The target was the core-binding domain of the tyrosine recombinase XerC from Bacillus licheniformis.

Target sequence: ANVKNFLTLFIEYLQIEKNYSKYTIVGYISSIEDFERFLHVQGIKGFEDVTYPDVRIFLTEAHEKGLTRRTISKKISALRSFYKFLL

Starting minibinder sequence: MDRKEFLNLLFSLLDEGYSPEEIIEMIDNGEIEVSKDNRIYVSALYINSQMGESVEEIKEFFEQ

Backbone model:
Amino acid sequence: ANVKNFLTLFIEYLQIEKNYSKYTIVGYISSIEDFERFLHVQGIKGFEDVTYPDVRIFLTEAHEKGLTRRTISKKISALRSFYKFLL
Amino acid sequence: MDRKEFLNLLFSLLDEGYSPEEIIEMIDNGEIEVSKDNRIYVSALYINSQMGESVEEIKEFFEQ
């Protein structure tokens, strides 16, 4: 499936169903786009193909880039919310 | 094979005290077979394992 299509629908979900602020939505979008780029680099074709090592590598790379624990926690929360939407 | 059976197994293992990490190992070792249709639920479990959520919170995540 096209990641951009899912992201557009997810944004509408966050805006309409959850009534999240634009600040929260921007953060969620950024985190999911970072994850999408990571999947692309790894050759992973779909969100259903993500493995446990993939998740660990993604988070480790974020830490190595100097991102704070708070920022990494927000990325995890955004991904959790996105996977909830996809289910 | 079907989603309902897979989720029931997942919930049973969590209730029996298996951690998400232990369940992931059982899947990776082939002790639990996962059909193609259920792969997204396994990926979602991987994401949830990175959070400090209770068994109840994890089950609530999947109950929709």

Every structure and outcome here reflects a computational prediction of the interface rather than a laboratory measurement.

## Trial 1: Y46->R

The Y46->R variant was predicted to engage the target less strongly than the starting design, which remained the template. The mutation exchanged an aromatic ring in binder helix 3 for a flexible cation. Neither design could be placed reliably on the target, so no contacts explained the loss.

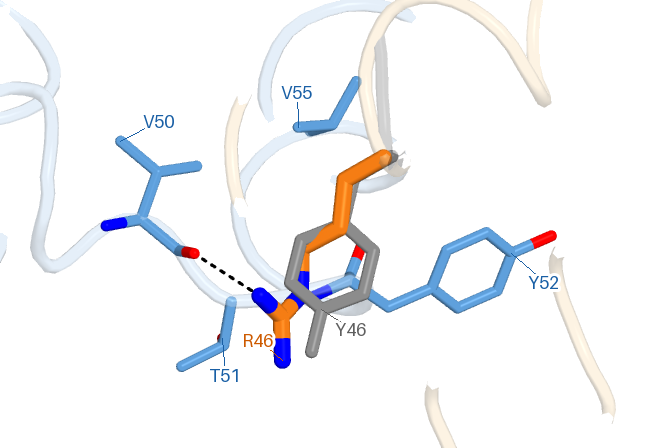
Y46->R near target V50, T51, Y52 and V55, with the old side chain gray, the new one orange and target residues blue. Dashes in these pictures mark polar contacts in a single prediction; some don't hold up in repeat predictions, and the text doesn't count them.

## Trial 2: I40->F + N48->Y + E53->D

With I40->F + N48->Y + E53->D, predicted binding stayed about level. Helix 3 gained two aromatic rings and the following loop a shorter acid, but the binder's placement remained uncertain and the template was kept.

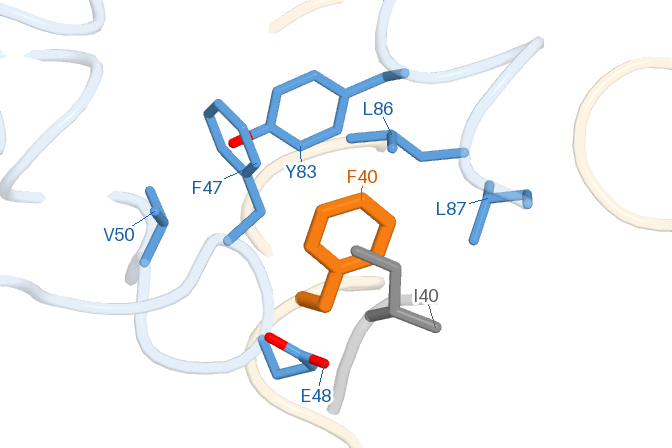
I40->F near target F47, Y83, L86 and L87.

## Trial 3: I47->R + M51->F + F61->W

The I47->R + M51->F + F61->W change hurt predicted binding and was dropped. It added a charge and a ring to helix 3 and enlarged a ring in helix 4. No dependable complex emerged, and no single mutation could be blamed.

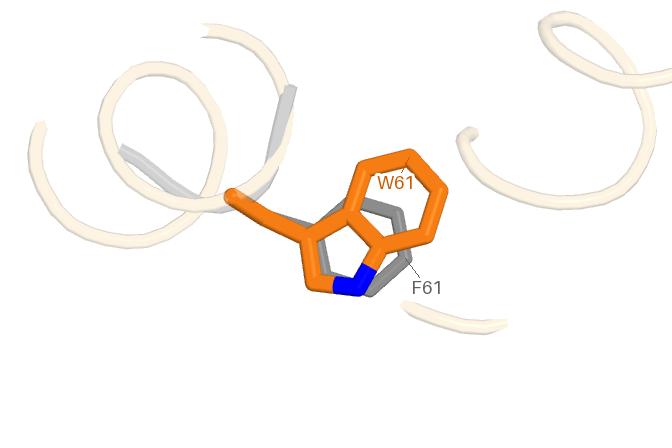
F61->W, with the old binder superimposed on the new pose and no target residue close enough to draw.

## Trial 4: I47->Q

When I47->Q was applied, computed binding went down, and the template stood. Both polar replacements at this helix 3 position had now appeared in poorer designs, suggesting a need for hydrophobicity, though no trustworthy contacts confirmed it.

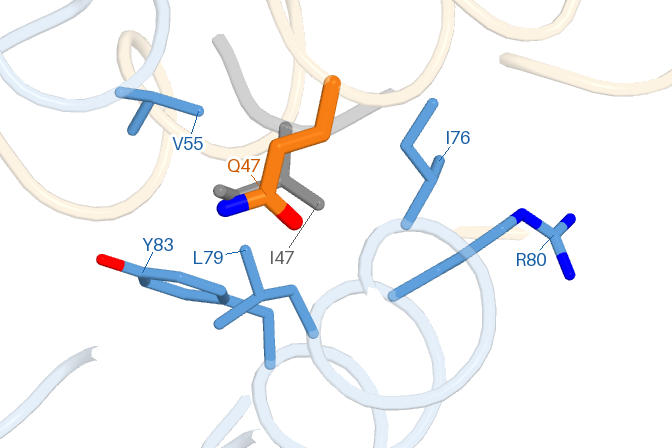
I47->Q near target V55, L79, R80 and Y83.

## Trial 5: Y46->F + N48->F + Q50->E

Between Y46->F + N48->F + Q50->E and the template, the predicted advantage lay with the template. Helix 3 lost a hydroxyl and gained a ring and an acid; with the docking still unresolved, the cause was unclear.

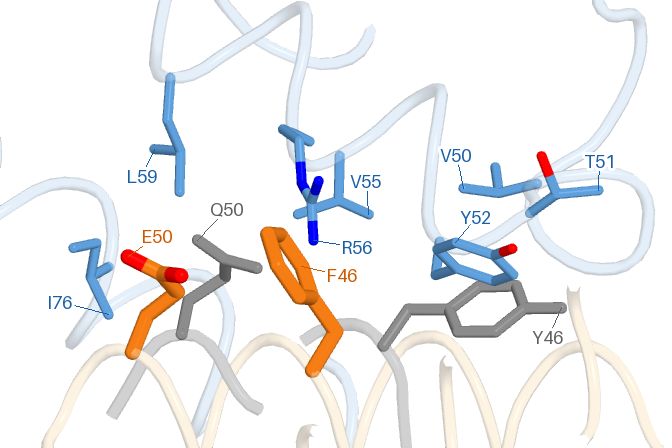
Y46->F + Q50->E near target Y52, V55, R56, L59 and I76.

## Trial 6: S49->G

With S49->G, binding was expected to be far better, and the variant became the template. The binder now adopted a well-defined pose, although G49, in helix 3, made no consistent target contact. Removing the serine side chain may have let the binder's helices settle differently, but direct contacts did not explain the gain.

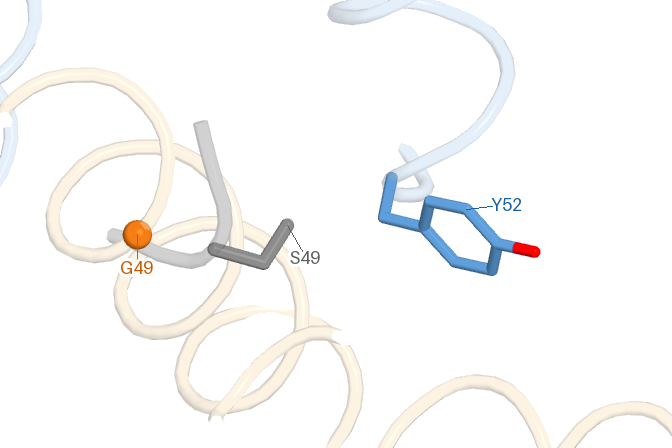
S49->G near target Y52.

## Trial 7: Q50->E

The Q50->E variant was modelled to engage the target far less strongly than the template and was discarded. In helix 3, Q50 had rested against target I76, which E50 only grazed. A carboxylate was probably harder to accommodate than a neutral amide beside that hydrophobic side chain.

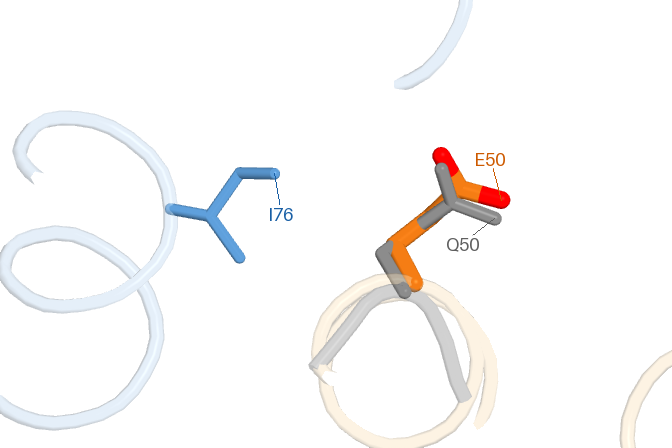
Q50->E beside target I76.

## Trial 8: D28->I + Q50->I + M51->D

With D28->I + Q50->I + M51->D, predicted binding fell sharply. In the template, which was kept, D28 of helix 2 hydrogen-bonded to target Y52, while in helix 3 Q50 touched target I76 and M51 lay against target I76 and R80. The variant had no reliable pose. Losing the hydrogen bond or bringing charge to a nonpolar contact could have contributed, but the effects were inseparable.

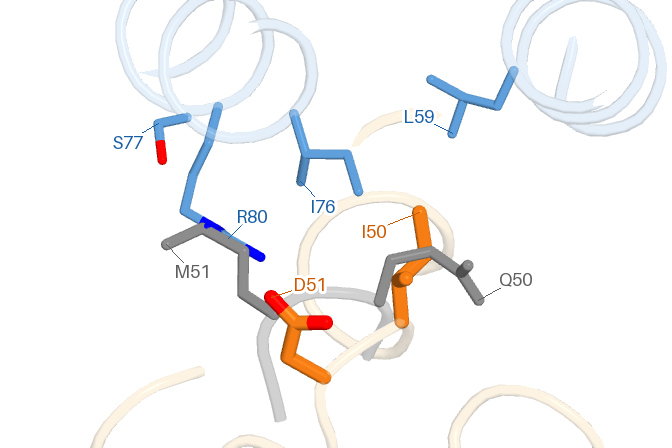
Q50->I + M51->D near target L59, I76, S77 and R80.

## Trial 9: N48->D

The N48->D change badly hurt predicted binding and was rejected. N48, in helix 3, had leaned on target R80 and hydrogen-bonded to it. Aspartate can pair with arginine, yet the binder's placement became uncertain, suggesting that this site preferred a neutral amide.

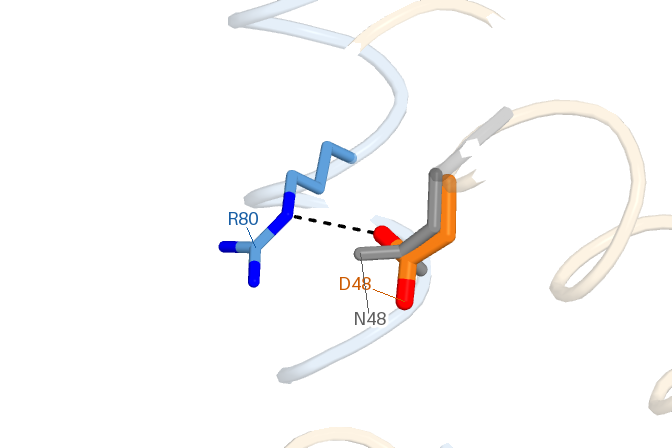
N48->D beside target R80.

## Trial 10: I47->D

When I47->D was applied, computed binding dropped steeply, leaving the template unchanged. I47 had nestled among target V55, L79, R80 and Y83, whereas D47 gave no dependable complex. Burying a charge in this largely hydrophobic patch was probably costly, consistent with the earlier glutamine and arginine variants.

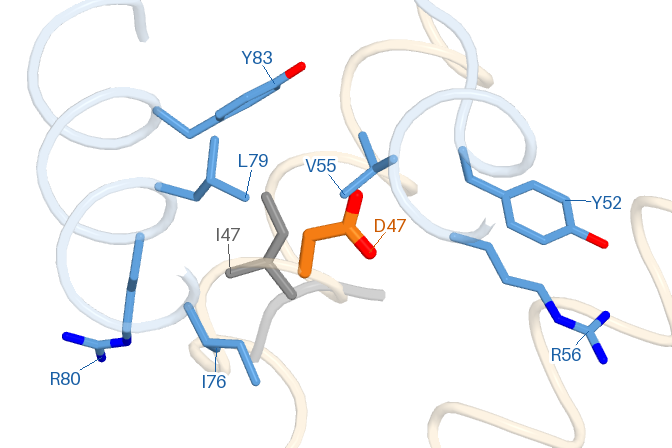
I47->D, superimposed on the template's pose, near target V55, L79, R80 and Y83.

## Trial 11: V34->E

Between V34->E and the template, the predicted advantage went to the variant, which became the new template. Neither residue at this loop position held a lasting target contact, but binder R39 gained packing against target V50 and T51. The benefit may therefore have been indirect, through the loop leading into helix 3.

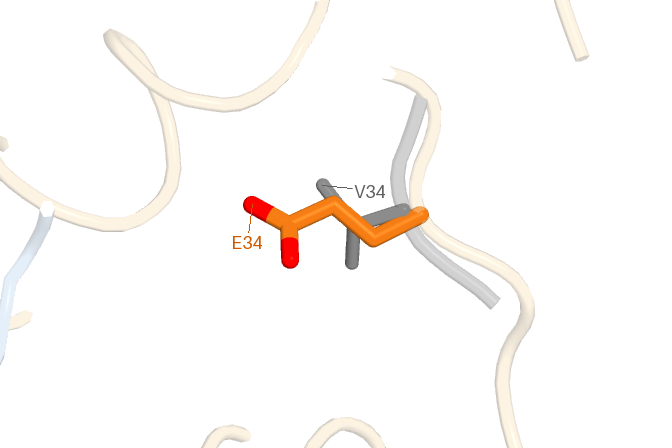
V34->E, with no target residue close enough to draw.

## Trial 12: S43->V

With S43->V, binding was expected to be comparable, and the template was retained. In helix 3, S43 had hydrogen-bonded to the backbone of target Y52 and touched target Y83. Valine gave up that bond but met target V50, T51 and Y83. Binder V42 and I47 also lost contact with target Y52 and V55, respectively, so gains and losses apparently balanced.

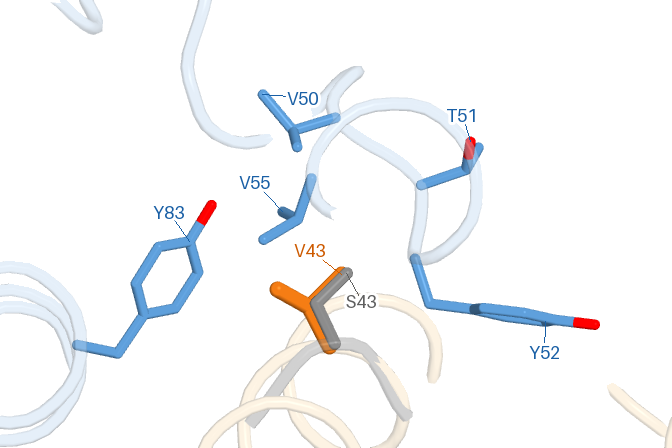
S43->V near target V50, T51, Y52 and Y83.

## Trial 13: Q64->V

The Q64->V variant was predicted to engage the target less strongly than the template and was set aside. The C-terminal glutamine had only brushed target K84, and valine made no persistent contact. So faint a contact explained little, though the chain end may have favored a polar residue.

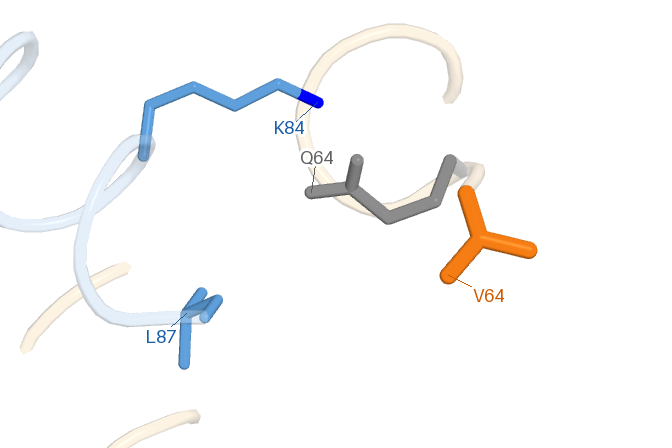
Q64->V near target K84 and L87.

## Trial 14: I40->A

With I40->A, modelled binding fell far below that of the template, which was kept. Early in helix 3, I40 had fitted against target Y83, L86 and L87. Alanine was presumably too small to cover this hydrophobic patch, and the pose became ill-defined.

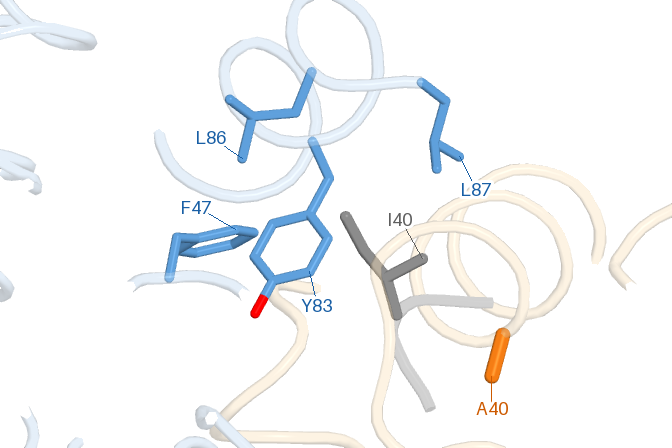
I40->A, superimposed on the template's pose, near target F47, Y83, L86 and L87.

## Trial 15: R39->I

The R39->I change severely hurt predicted binding and was dropped. R39, in helix 3, had lain along target V50 and T51; with isoleucine, the binder could not be placed reliably. A short, branched side chain may have lacked the necessary reach or polar tip.

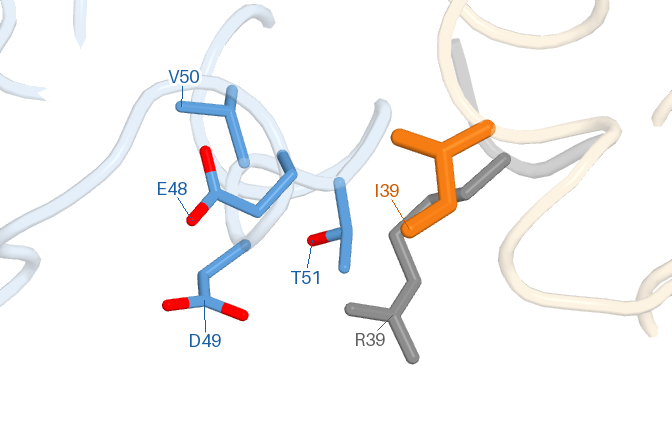
R39->I, superimposed on the template's pose, near target E48, D49, V50 and T51.

## Trial 16: Y46->M

When Y46->M was applied, computed binding went far down, so tyrosine stayed. Its ring had contacted target Y52, V55 and R56, and methionine kept only the latter two. Binder N48 and E53 also lost packing against target R80. Together with the earlier arginine variant, this suggested that the ring helped seat helix 3.

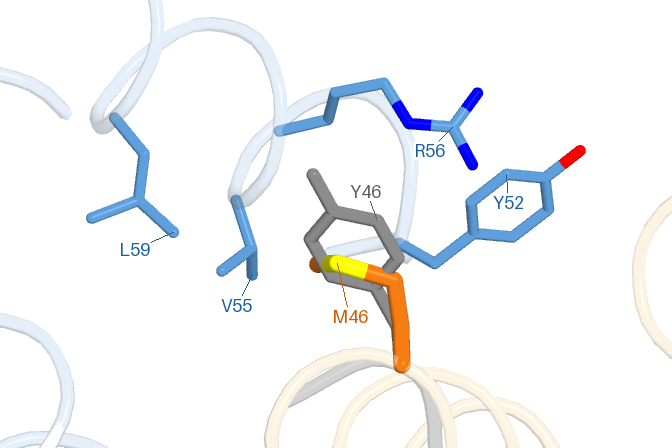
Y46->M near target Y52, V55, R56 and L59.

## Trial 17: N48->W

Between N48->W and the template, the template held a large predicted advantage. The hydrogen bond from N48 to target R80 gave way to an uncertain docking. Tryptophan may have been too bulky, but since the small aspartate also fared badly, the amide itself probably mattered.

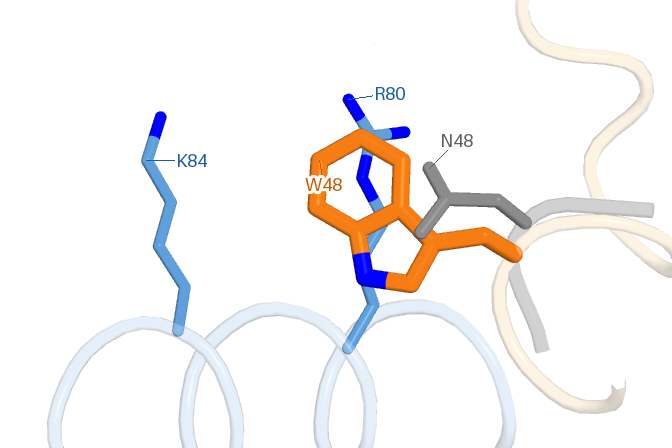
N48->W near target R80 and K84.

## Trial 18: I24->L + S43->V + E53->M

With I24->L + S43->V + E53->M, binding was expected to be better, and all three mutations were kept. L24, in helix 2, touched target Y52 as isoleucine had. V43 exchanged serine's hydrogen bond for packing across target V50, T51, Y52 and Y83. Loop residue M53 stayed against target R80 without glutamate's salt bridge. Binder V42 and I47 again lost contact with target Y52 and V55, respectively. Since S43->V alone had been neutral, the gain probably required at least one of the other mutations.

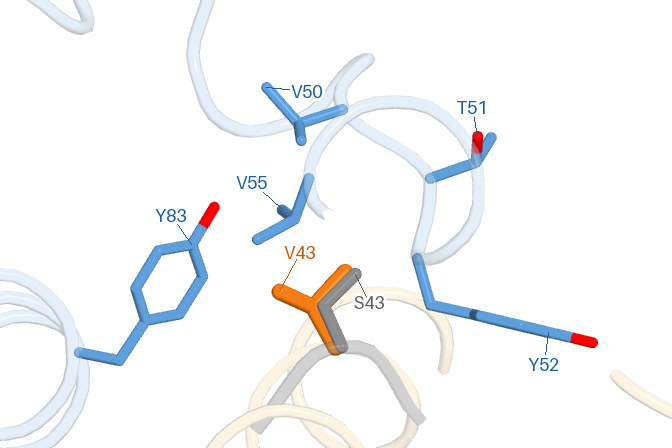
S43->V amid target V50, T51, Y52, V55 and Y83.

## What the predictions favored

The best design came from trial 18, carried I24->L + V34->E + S43->V + S49->G + E53->M, and was predicted to bind far better than the start, with a confidently modelled interface.

Final sequence: MDRKEFLNLLFSLLDEGYSPEEILEMIDNGEIEESKDNRIYVVALYINGQMGMSVEEIKEFFEQ

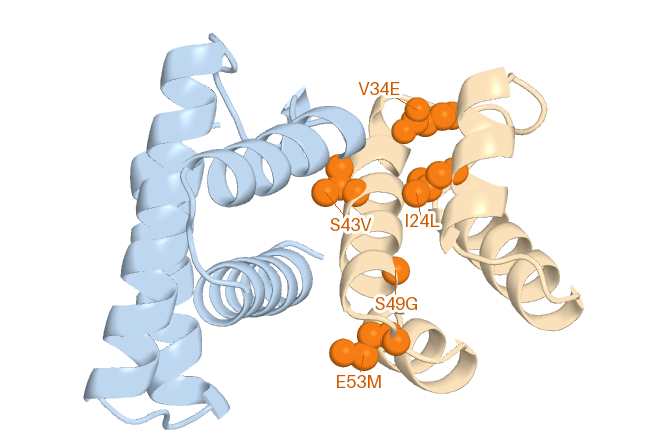
The final complex, with the target pale blue, the binder pale orange and side chains that differ from the start as orange spheres.

The predictions favored an interface carried by binder helix 3: a substantial hydrophobe at 40 for target Y83, L86 and L87, another at 47 for target L79, R80 and Y83, and tyrosine at 46 for target Y52, V55 and R56. They also favored arginine at 39, which in the final design hydrogen-bonded to the backbone of target E48, and neutral amides at 48 and 50. Position 43 accepted serine or valine.

Around this core, binder L24 and D28 met target Y52, binder M51 and M53 lay against target R80, and binder Y41, F61 and F62 covered target L87. Binder F61 and E63 added backbone hydrogen bonds to target K84. Glycine at 49 and glutamate at 34 were favored despite having no stable target contact.

The changes to avoid, according to the predictions, were acids at 47, 48 or 50, other polar residues at 47, tryptophan at 48, alanine at 40, loss of the ring at 46, and branched hydrophobes at 39 or 64.